# Mutating a helical minibinder against HspR

The starting design was a minibinder of 90 residues that laid its first two helices against the target, the putative heat shock protein HspR. All structures and outcomes described here were predicted by computer, and none has been tested in the laboratory.

Target sequence: MGIAAELLDLPPATLRLYERRGLVAPARTDGGTRRYSADDLDRMRRIADLQTDGVNLAGIGRVMGLEDENAELRATLDRQDPPDGAETEPAP

Starting design: SNEEALQEAKELFELAVKGRRKQADRFLRRGLSADDLEQALRNTINDHQNVILEIVGENPDFEELKKLAEEKFKEMEDVKAKLIEEYKAQ

The predicted pose of the binder on its target:
Amino acid sequence: MGIAAELLDLPPATLRLYERRGLVAPARTDGGTRRYSADDLDRMRRIADLQTDGVNLAGIGRVMGLEDENAELRATLDRQDPPDGAETEPAP
Amino acid sequence: SNEEALQEAKELFELAVKGRRKQADRFLRRGLSADDLEQALRNTINDHQNVILEIVGENPDFEELKKLAEEKFKEMEDVKAKLIEEYKAQ
């Protein structure tokens, strides 16, 4: 908890707020201590930025969820419709 | 525990209050309207109050916590009202 707060320059209560709202779900060590991945830290920084812009936590959850869905859709499209020249790459 | 609940509520109050002046400063620098600021402050305050109310509900017999929350909720509203008044004067 304290190390993650220092890396993000956020109070520990902020991290607990985000967790209570289901915006982050850190893994637990065998001893039950929270462990934040690099992705968790990036997500928490984005949450803090959106909060400062005035978005409520419910709205932040929806924004990030839509961004996740958009990224997945784009990845799916890239697999189905290869970049320019990929389908006609010299080969055979 | 009661001590953990009280500490968490105090920290959430501090977070809700201290960050609001910085938020107002950011809005002013960006030229956003007083209405935009009021909505942003309301959103943030509501988010913190709702979590504090959850902590109160998890500790239903802890009267000191209930009294603290009531006092701090009034203070949050006063902080918001003051910031909006100052913003409109600028």

In the middle of the interface, binder Leu12, His48 and Val51 gathered around target Leu17, while binder Leu15 covered target Pro11, Ala13 and Thr14. On one side, binder Glu8, Glu11, Glu54 and Glu58 paired with a basic patch formed by target Arg16, Arg20 and Arg21. On the other, the charges were reversed, with binder Arg26 and Arg30 meeting target Asp53. Nearby, binder Gln23, Asn43 and Asp47 hydrogen-bonded to the target backbone between Gln51 and Leu57.

## The charged flanks

Step 1 introduced E11H/Q23F/R26K, and the variant's predicted affinity was far lower than that of the starting design. Binder Glu11 had formed a salt bridge with target Arg16, binder Gln23 had bonded to the backbone of target Gln51 and Thr52, and binder Arg26 had paired with target Asp53. The variant could not be placed reliably on the target. Histidine lacks glutamate's negative charge, and phenylalanine lacks glutamine's amide, so polar contacts probably suffered, but the blame could not be divided among the mutations.

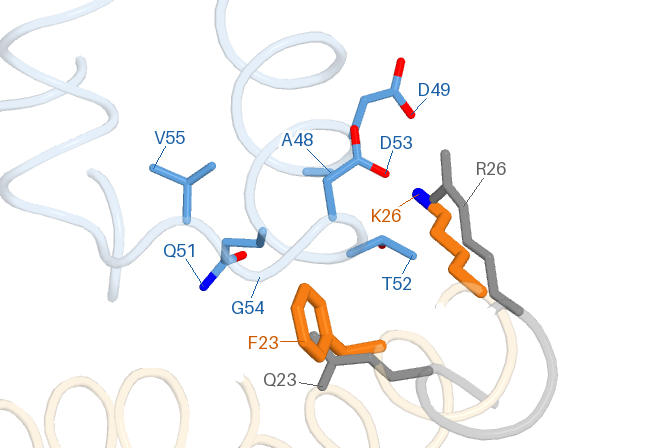
Q23F and R26K laid onto the earlier pose, with old side chains in gray, new ones in orange and target residues, including Gln51, Thr52 and Asp53, in blue. Each close-up shows one of several predicted models, with close polar atoms joined by dashes; the text follows the consensus of the predictions, so the two can differ.

In step 2, the modelled interaction of K10E/A34V/V51F lost strength against the starting design. Binder positions 10 and 34 made no lasting target contact before or after. Binder Val51 had rested on target Leu17 and Arg21, whereas the phenylalanine lay against Arg16, Leu17 and Arg20. Binder Leu12 and His48 both lost hold of target Leu17, and binder Glu8 switched its salt bridge from target Arg20 to Arg16. The ring may have crowded its neighbours, although it was never tested alone.

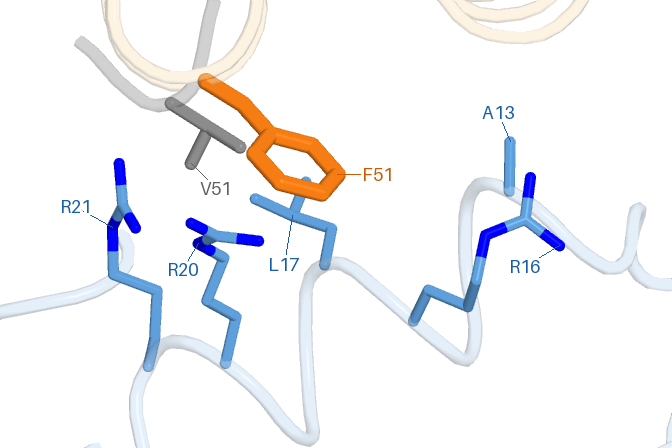
V51F among target Ala13, Arg16, Leu17, Arg20 and Arg21.

Step 3 made the mutant G19A/N50Q/E75K; predicted target binding was enhanced, and it became the best design so far. Binder positions 19 and 75 had no steady partner on the target, and position 50 only grazed target Arg21 with either side chain. Elsewhere, binder Arg26 gained a hydrogen bond to the backbone of target Asp49, and binder Gln23 traded its bond to target Thr52 for packing against that residue. Alanine favors a helix more than glycine does, so G19A may have steadied the first helix, but no single mutation could be credited. All three were carried forward.

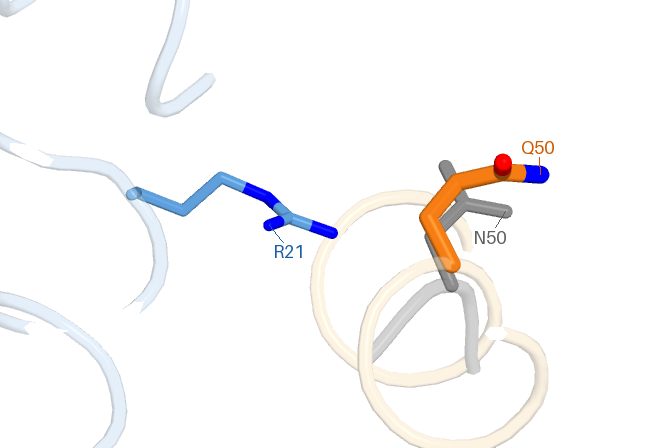
N50Q beside target Arg21.

## Along the binder's second helix

Step 4 predicted that if T44I was made, the binder would bind far worse than the best design so far. Binder Thr44 had no persistent target contact, and the variant yielded no trustworthy pose, so the contacts did not explain the loss.

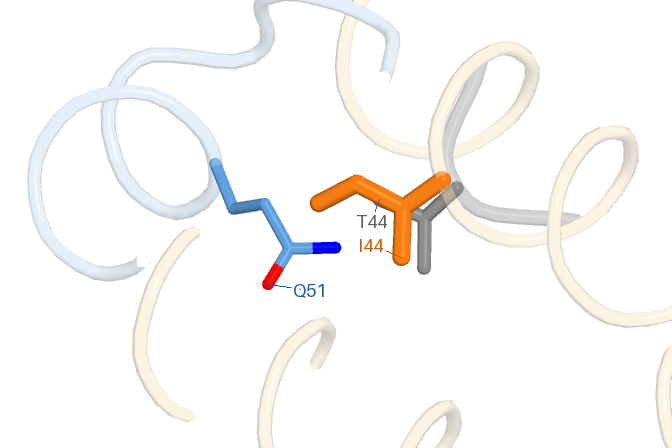
T44I near target Gln51, laid onto the earlier pose.

Step 5 tried Q50D, whose computed affinity was much lower than that of the best design so far. Binder Gln50 had only brushed target Arg21, and with aspartate the binding mode became uncertain. An acid beside an arginine might look attractive, but the predictions preferred the neutral amides, asparagine and glutamine. One possible reason was repulsion from the binder's own Asp47 and Glu54, each about a helical turn away.

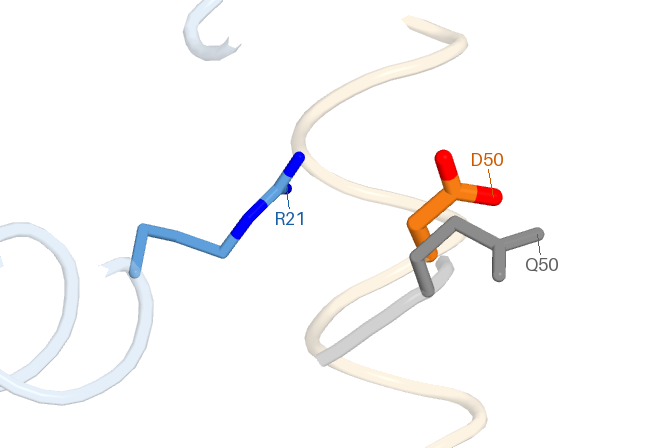
Q50D next to target Arg21.

With N43L in step 6, the predicted interaction lost much of its strength. Binder Asn43 had hydrogen-bonded to the backbone of target Gly54 and leaned on target Asn56; the variant had no dependable placement. Leucine is roughly similar in shape but its side chain cannot form hydrogen bonds, which suggested that the amide mattered here.

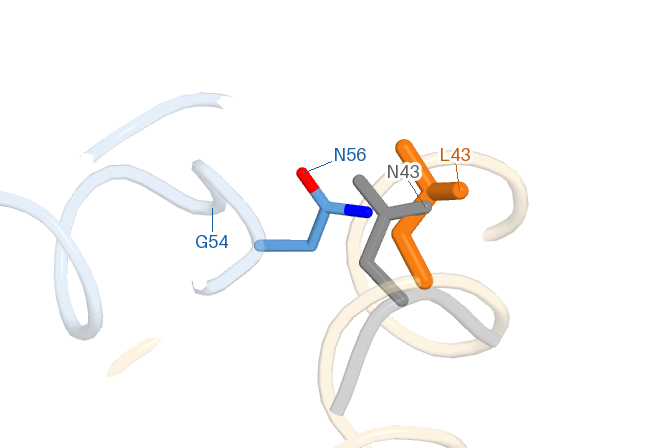
N43L with target Gly54 and Asn56.

Step 7 made the mutant E58D; modelled binding was greatly diminished. Binder Glu58 had formed a salt bridge with target Arg20, whereas aspartate kept no regular contact with the target. The charge was unchanged and the side chain was one carbon shorter, so the likely problem was reach.

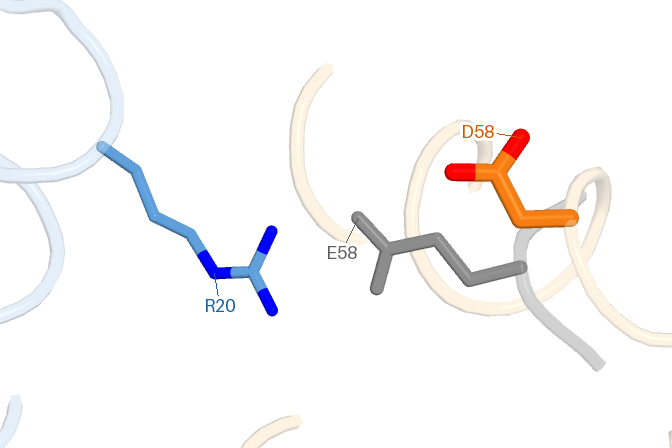
E58D and target Arg20.

## The first helix, from target Pro11 to Thr52

In step 8, with L15K, the binder was expected to bind far worse than the best design so far. Binder Leu15 had sat against target Pro11, Ala13 and Thr14, and no convincing complex emerged with lysine. Those target residues are uncharged, so a lysine enclosed there would probably give up water without finding a compensating partner.

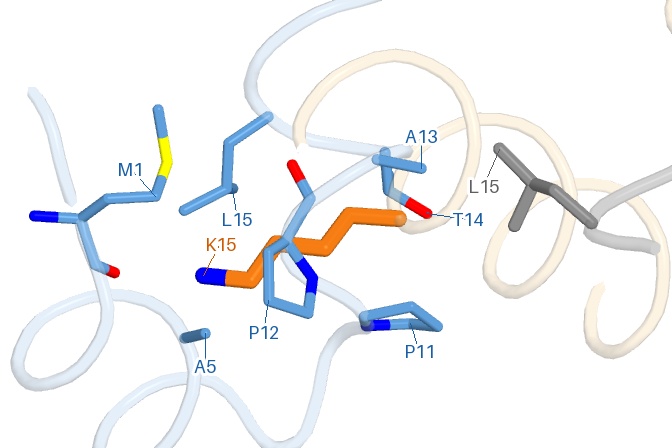
L15K laid onto the earlier pose, facing target Pro11, Ala13 and Thr14.

Step 9 introduced K18E, and the predicted affinity was far lower. Binder Lys18 had no stable target contact at this stage, and the variant's position was unresolved, so no particular broken contact accounted for the result. The new negative charge may have been repelled by target Asp9, in the same loop as Pro11.

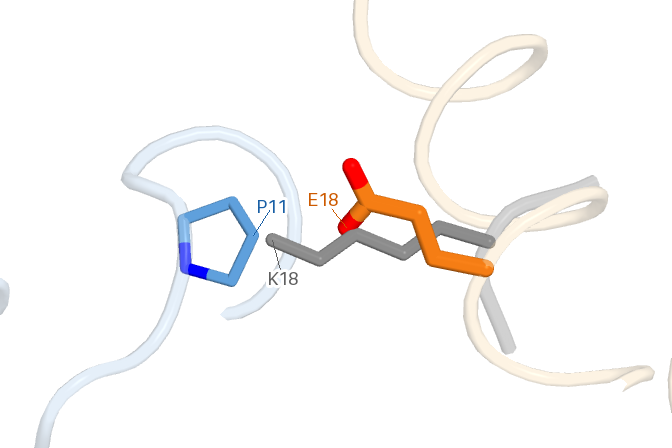
K18E near target Pro11.

In step 10, the computed interaction of Q23L weakened sharply against the best design so far. Binder Gln23 had bonded to the backbone of target Gln51 while resting on Thr52, and the leucine variant could not be positioned with confidence. Leucine could in principle supply packing, so the missing hydrogen bond was the more plausible cause.

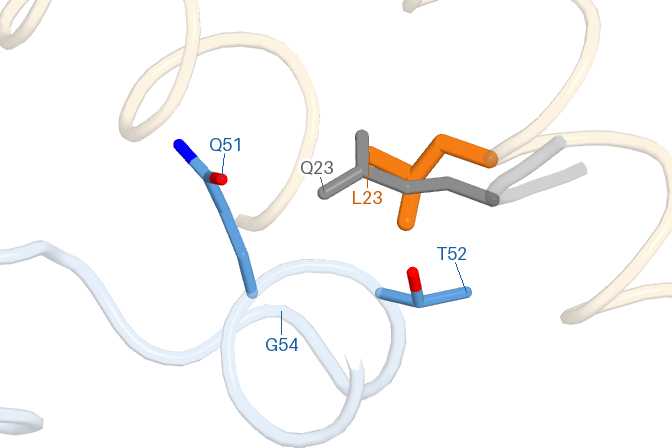
Q23L with target Gln51, Thr52 and Gly54.

Step 11 made the mutant L15A; predicted binding was enhanced, and the mutation was kept. Of the leucine's partners, target Pro11, Ala13 and Thr14, alanine retained only Pro11. However, binder Lys18 now formed a salt bridge with target Asp9 and lay against Pro11, and binder Lys22 bonded to the backbone of that aspartate. Binder Glu8 and Ile55 meanwhile loosened from target Arg20. A smaller side chain apparently let the helix settle closer to the target loop, without the charge that lysine had brought to position 15. The step showed why a mutation's neighbours deserve as much attention as its own contacts.

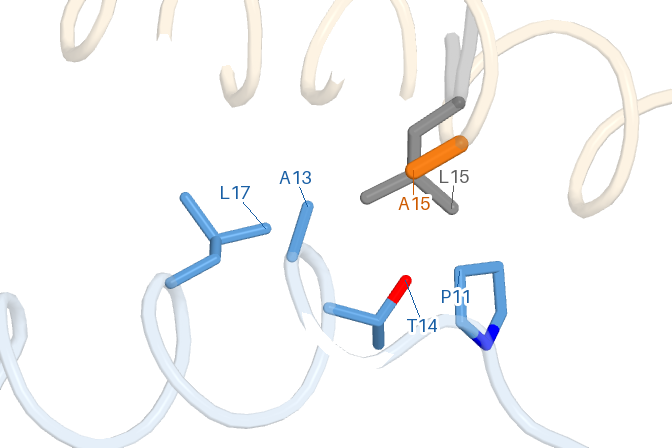
L15A with target Pro11, Ala13, Thr14 and Leu17.

Step 12 predicted that if Q23K was added to this new best design, it would bind far worse. Binder Gln23 had still held the backbone of target Gln51 and touched Thr52, while lysine gave no reliable arrangement. Lysine can donate hydrogen bonds, but it is longer and charged. Together with the leucine result, and in keeping with the phenylalanine variant of step 1, this pointed to a need for a neutral amide of suitable length.

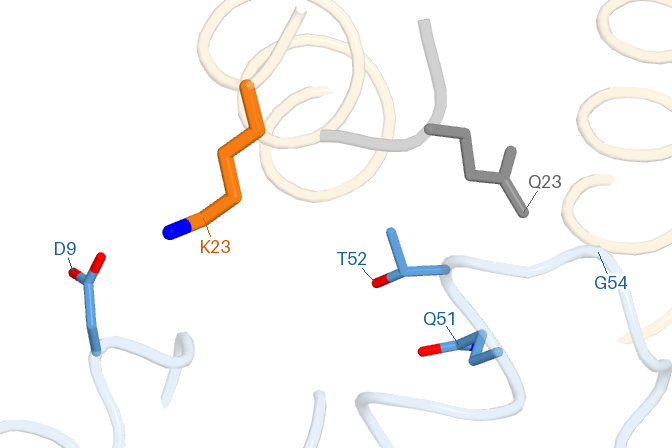
Q23K laid onto the earlier pose, with target Asp9, Gln51, Thr52 and Gly54.

Step 13 tried K18I, and the modelled affinity was higher than that of the best design so far, so it too was carried forward. Binder Lys18 had paired with target Asp9 and pressed against Pro11, whereas isoleucine only skimmed Pro11. The contacts did not explain the gain. Since glutamate had fared badly here in an earlier design, the position seemed to disfavor a negative charge without requiring a positive one. Exposed salt bridges often contribute little, because water competes for both partners.

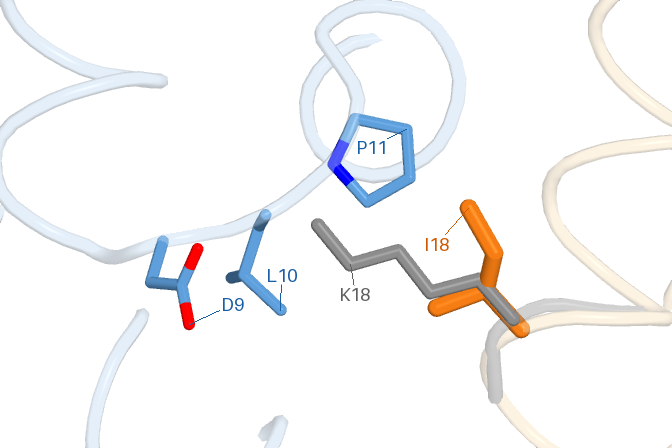
K18I beside target Asp9, Leu10 and Pro11.

## Around target Leu57, Arg20 and Leu17

In step 14, the predicted interaction of R26M/T44S/D47F lost a great deal of strength against the best design so far. Binder Arg26 had formed salt bridges with target Asp49 and Asp53, but methionine made only glancing contact with Thr52 and Asp53. Binder Ser44 scarcely reached target Gln51. Binder Asp47 had lain against target Asn56 and Leu57 and bonded to the Leu57 backbone; phenylalanine gave up that bond and spread over target Leu17, Tyr18, Gln51 and Leu57. The wider packing, and new hydrogen bonds from binder Gln23 and Gln50, apparently could not repay the polar losses, though the mutations were not separated.

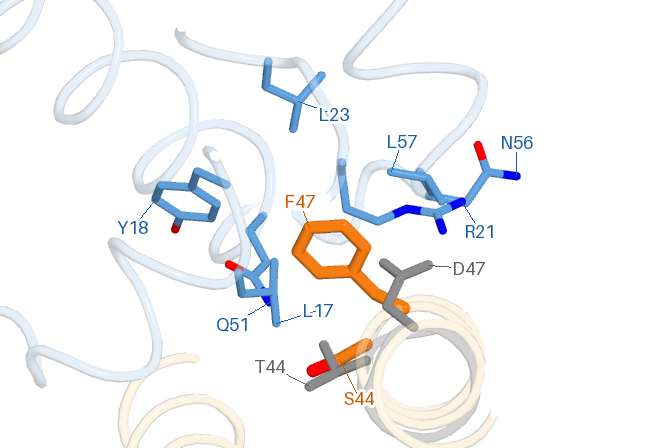
D47F and T44S, with target residues including Leu17, Tyr18, Gln51, Asn56 and Leu57.

Step 15 made the single mutant D47N; computed binding was strongly diminished. Asparagine still touched target Leu57, but lost the aspartate's bond to its backbone and the contact with target Asn56. The two side chains are almost the same size, so the difference probably lay in the carboxylate, a stronger acceptor for a backbone NH than a neutral amide.

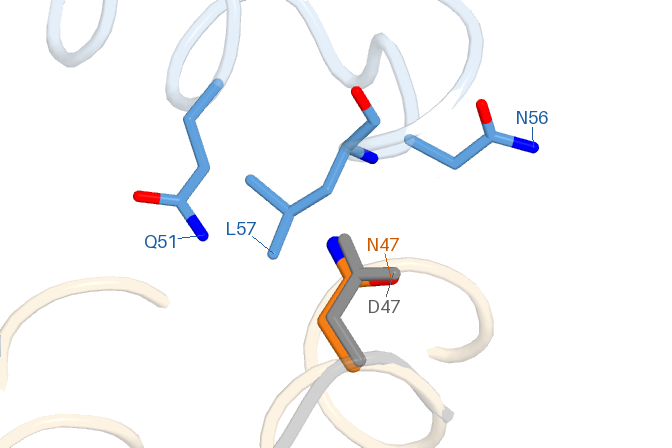
D47N with target Gln51, Asn56 and Leu57.

With I55A in step 16, the binder was expected to bind much worse. By then binder Ile55 had only marginal contact with target Arg20, yet the alanine variant had no well-defined pose. Direct contacts did not account for so large an effect. The isoleucine may have supported the binder's own helices or the glutamates around it.

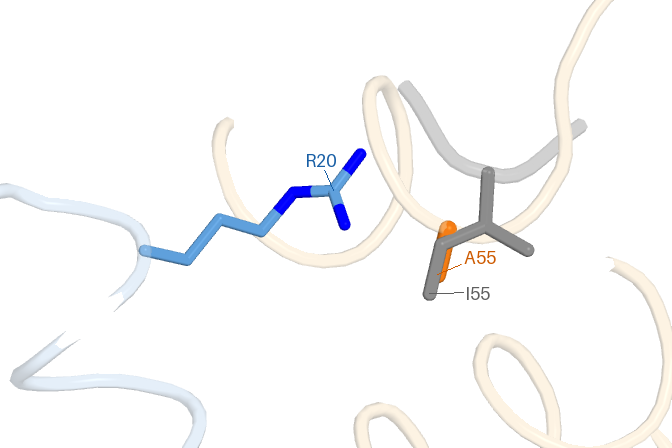
I55A near target Arg20, laid onto the earlier pose.

Step 17 combined E8Q/R30L/D47L, and the predicted affinity was far below that of the best design so far. Binder Glu8 had paired with target Arg16, binder Arg30 with target Asp53, and binder Asp47 with the backbone of target Leu57. Each mutation removed a charge, and the resulting complex was too uncertain to interpret. The loss of Asp47 might have sufficed, judging from step 15, so little could be concluded about the other two.

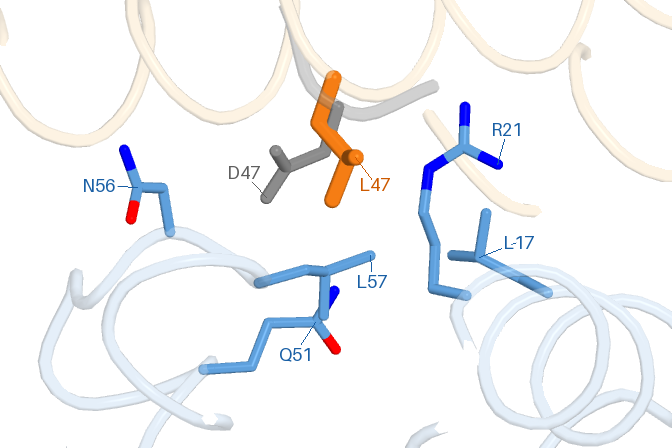
D47L laid onto the earlier pose, with target Leu17, Arg21, Gln51, Asn56 and Leu57.

Step 18 repeated T44I, now in a design containing L15A/K18I, and the modelled interaction again weakened greatly. As before, binder Thr44 had no steady target partner and the variant could not be placed securely. The contacts offered no reason, but the repeat suggested that the larger, nonpolar side chain fitted poorly in either background.

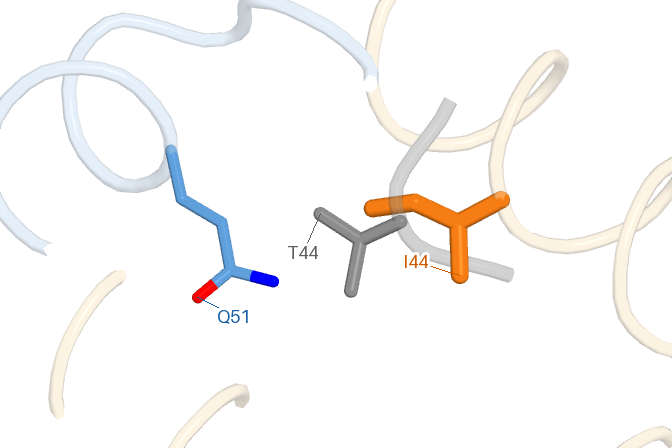
T44I and target Gln51, with the variant laid onto the earlier pose.

Step 19 made the mutant H48F; predicted binding was severely diminished. Binder His48 had rested on target Leu17, whereas phenylalanine made only faint contact with target Gln51. The binder shifted on the target, losing the packing of its Glu8 against target Arg16 and of its Val51 against target Arg20. An aromatic ring alone seemed insufficient, and histidine's smaller size or polar nitrogens may have helped to set the pose.

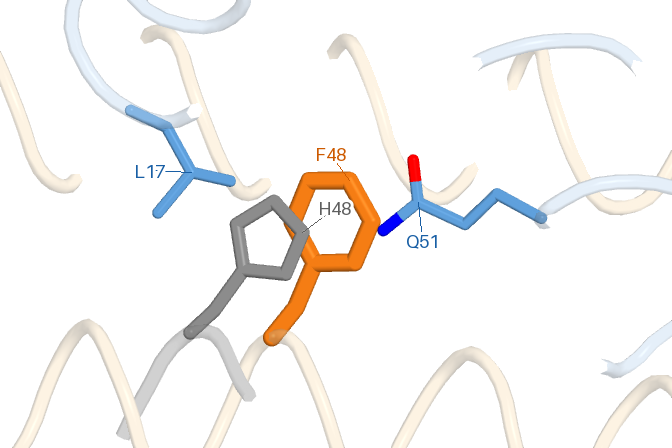
H48F with target Leu17 and Gln51.

## The whole interface

The best design overall came from step 13. It carried L15A/K18I/G19A/N50Q/E75K and was predicted to bind far better than the starting design, with a confidently modelled interface.

Final design: SNEEALQEAKELFEAAVIARRKQADRFLRRGLSADDLEQALRNTINDHQQVILEIVGENPDFEELKKLAEEKFKKMEDVKAKLIEEYKAQ

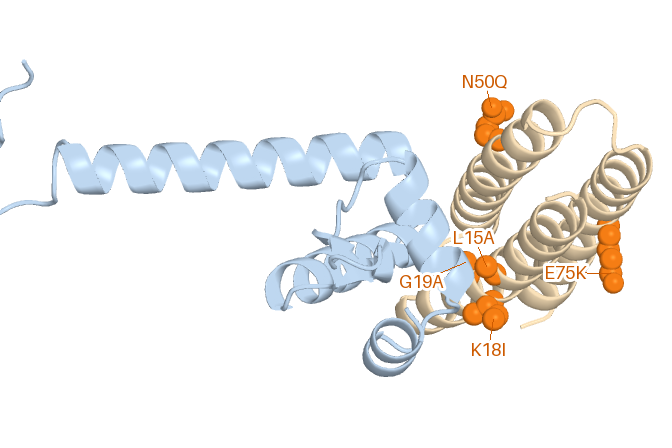
The final complex, with the target in pale blue, the binder in pale orange and the side chains that differ from the start as orange spheres.

The predictions favored a binder that matched both charged flanks of HspR. Glutamates at binder positions 8 and 11 met target Arg16, and those at 54 and 58 met the patch of target Arg20 and Arg21, with glutamate's full length apparently needed at 58. Arginines at binder positions 26 and 30 served the acidic patch of target Asp49 and Asp53, with binder Phe27 alongside. Between the flanks, binder Leu12, His48 and Val51 enclosed target Leu17.

Single mutations gave particular support to the side chains that bonded to the target backbone: glutamine at binder position 23, asparagine at 43 and aspartate at 47. Facing target Pro11, the predictions preferred a small alanine at binder position 15 and an uncharged isoleucine at 18, with binder Lys22 reaching the backbone of target Asp9.

They disfavored replacing binder Gln23, Asn43 or Asp47 with hydrophobic residues, as well as lysine at binder positions 15 or 23, acids at 18 or 50, and phenylalanine at 48 and possibly 51. They also favored keeping binder Thr44 and Ile55, even though those residues made little direct contact with the target.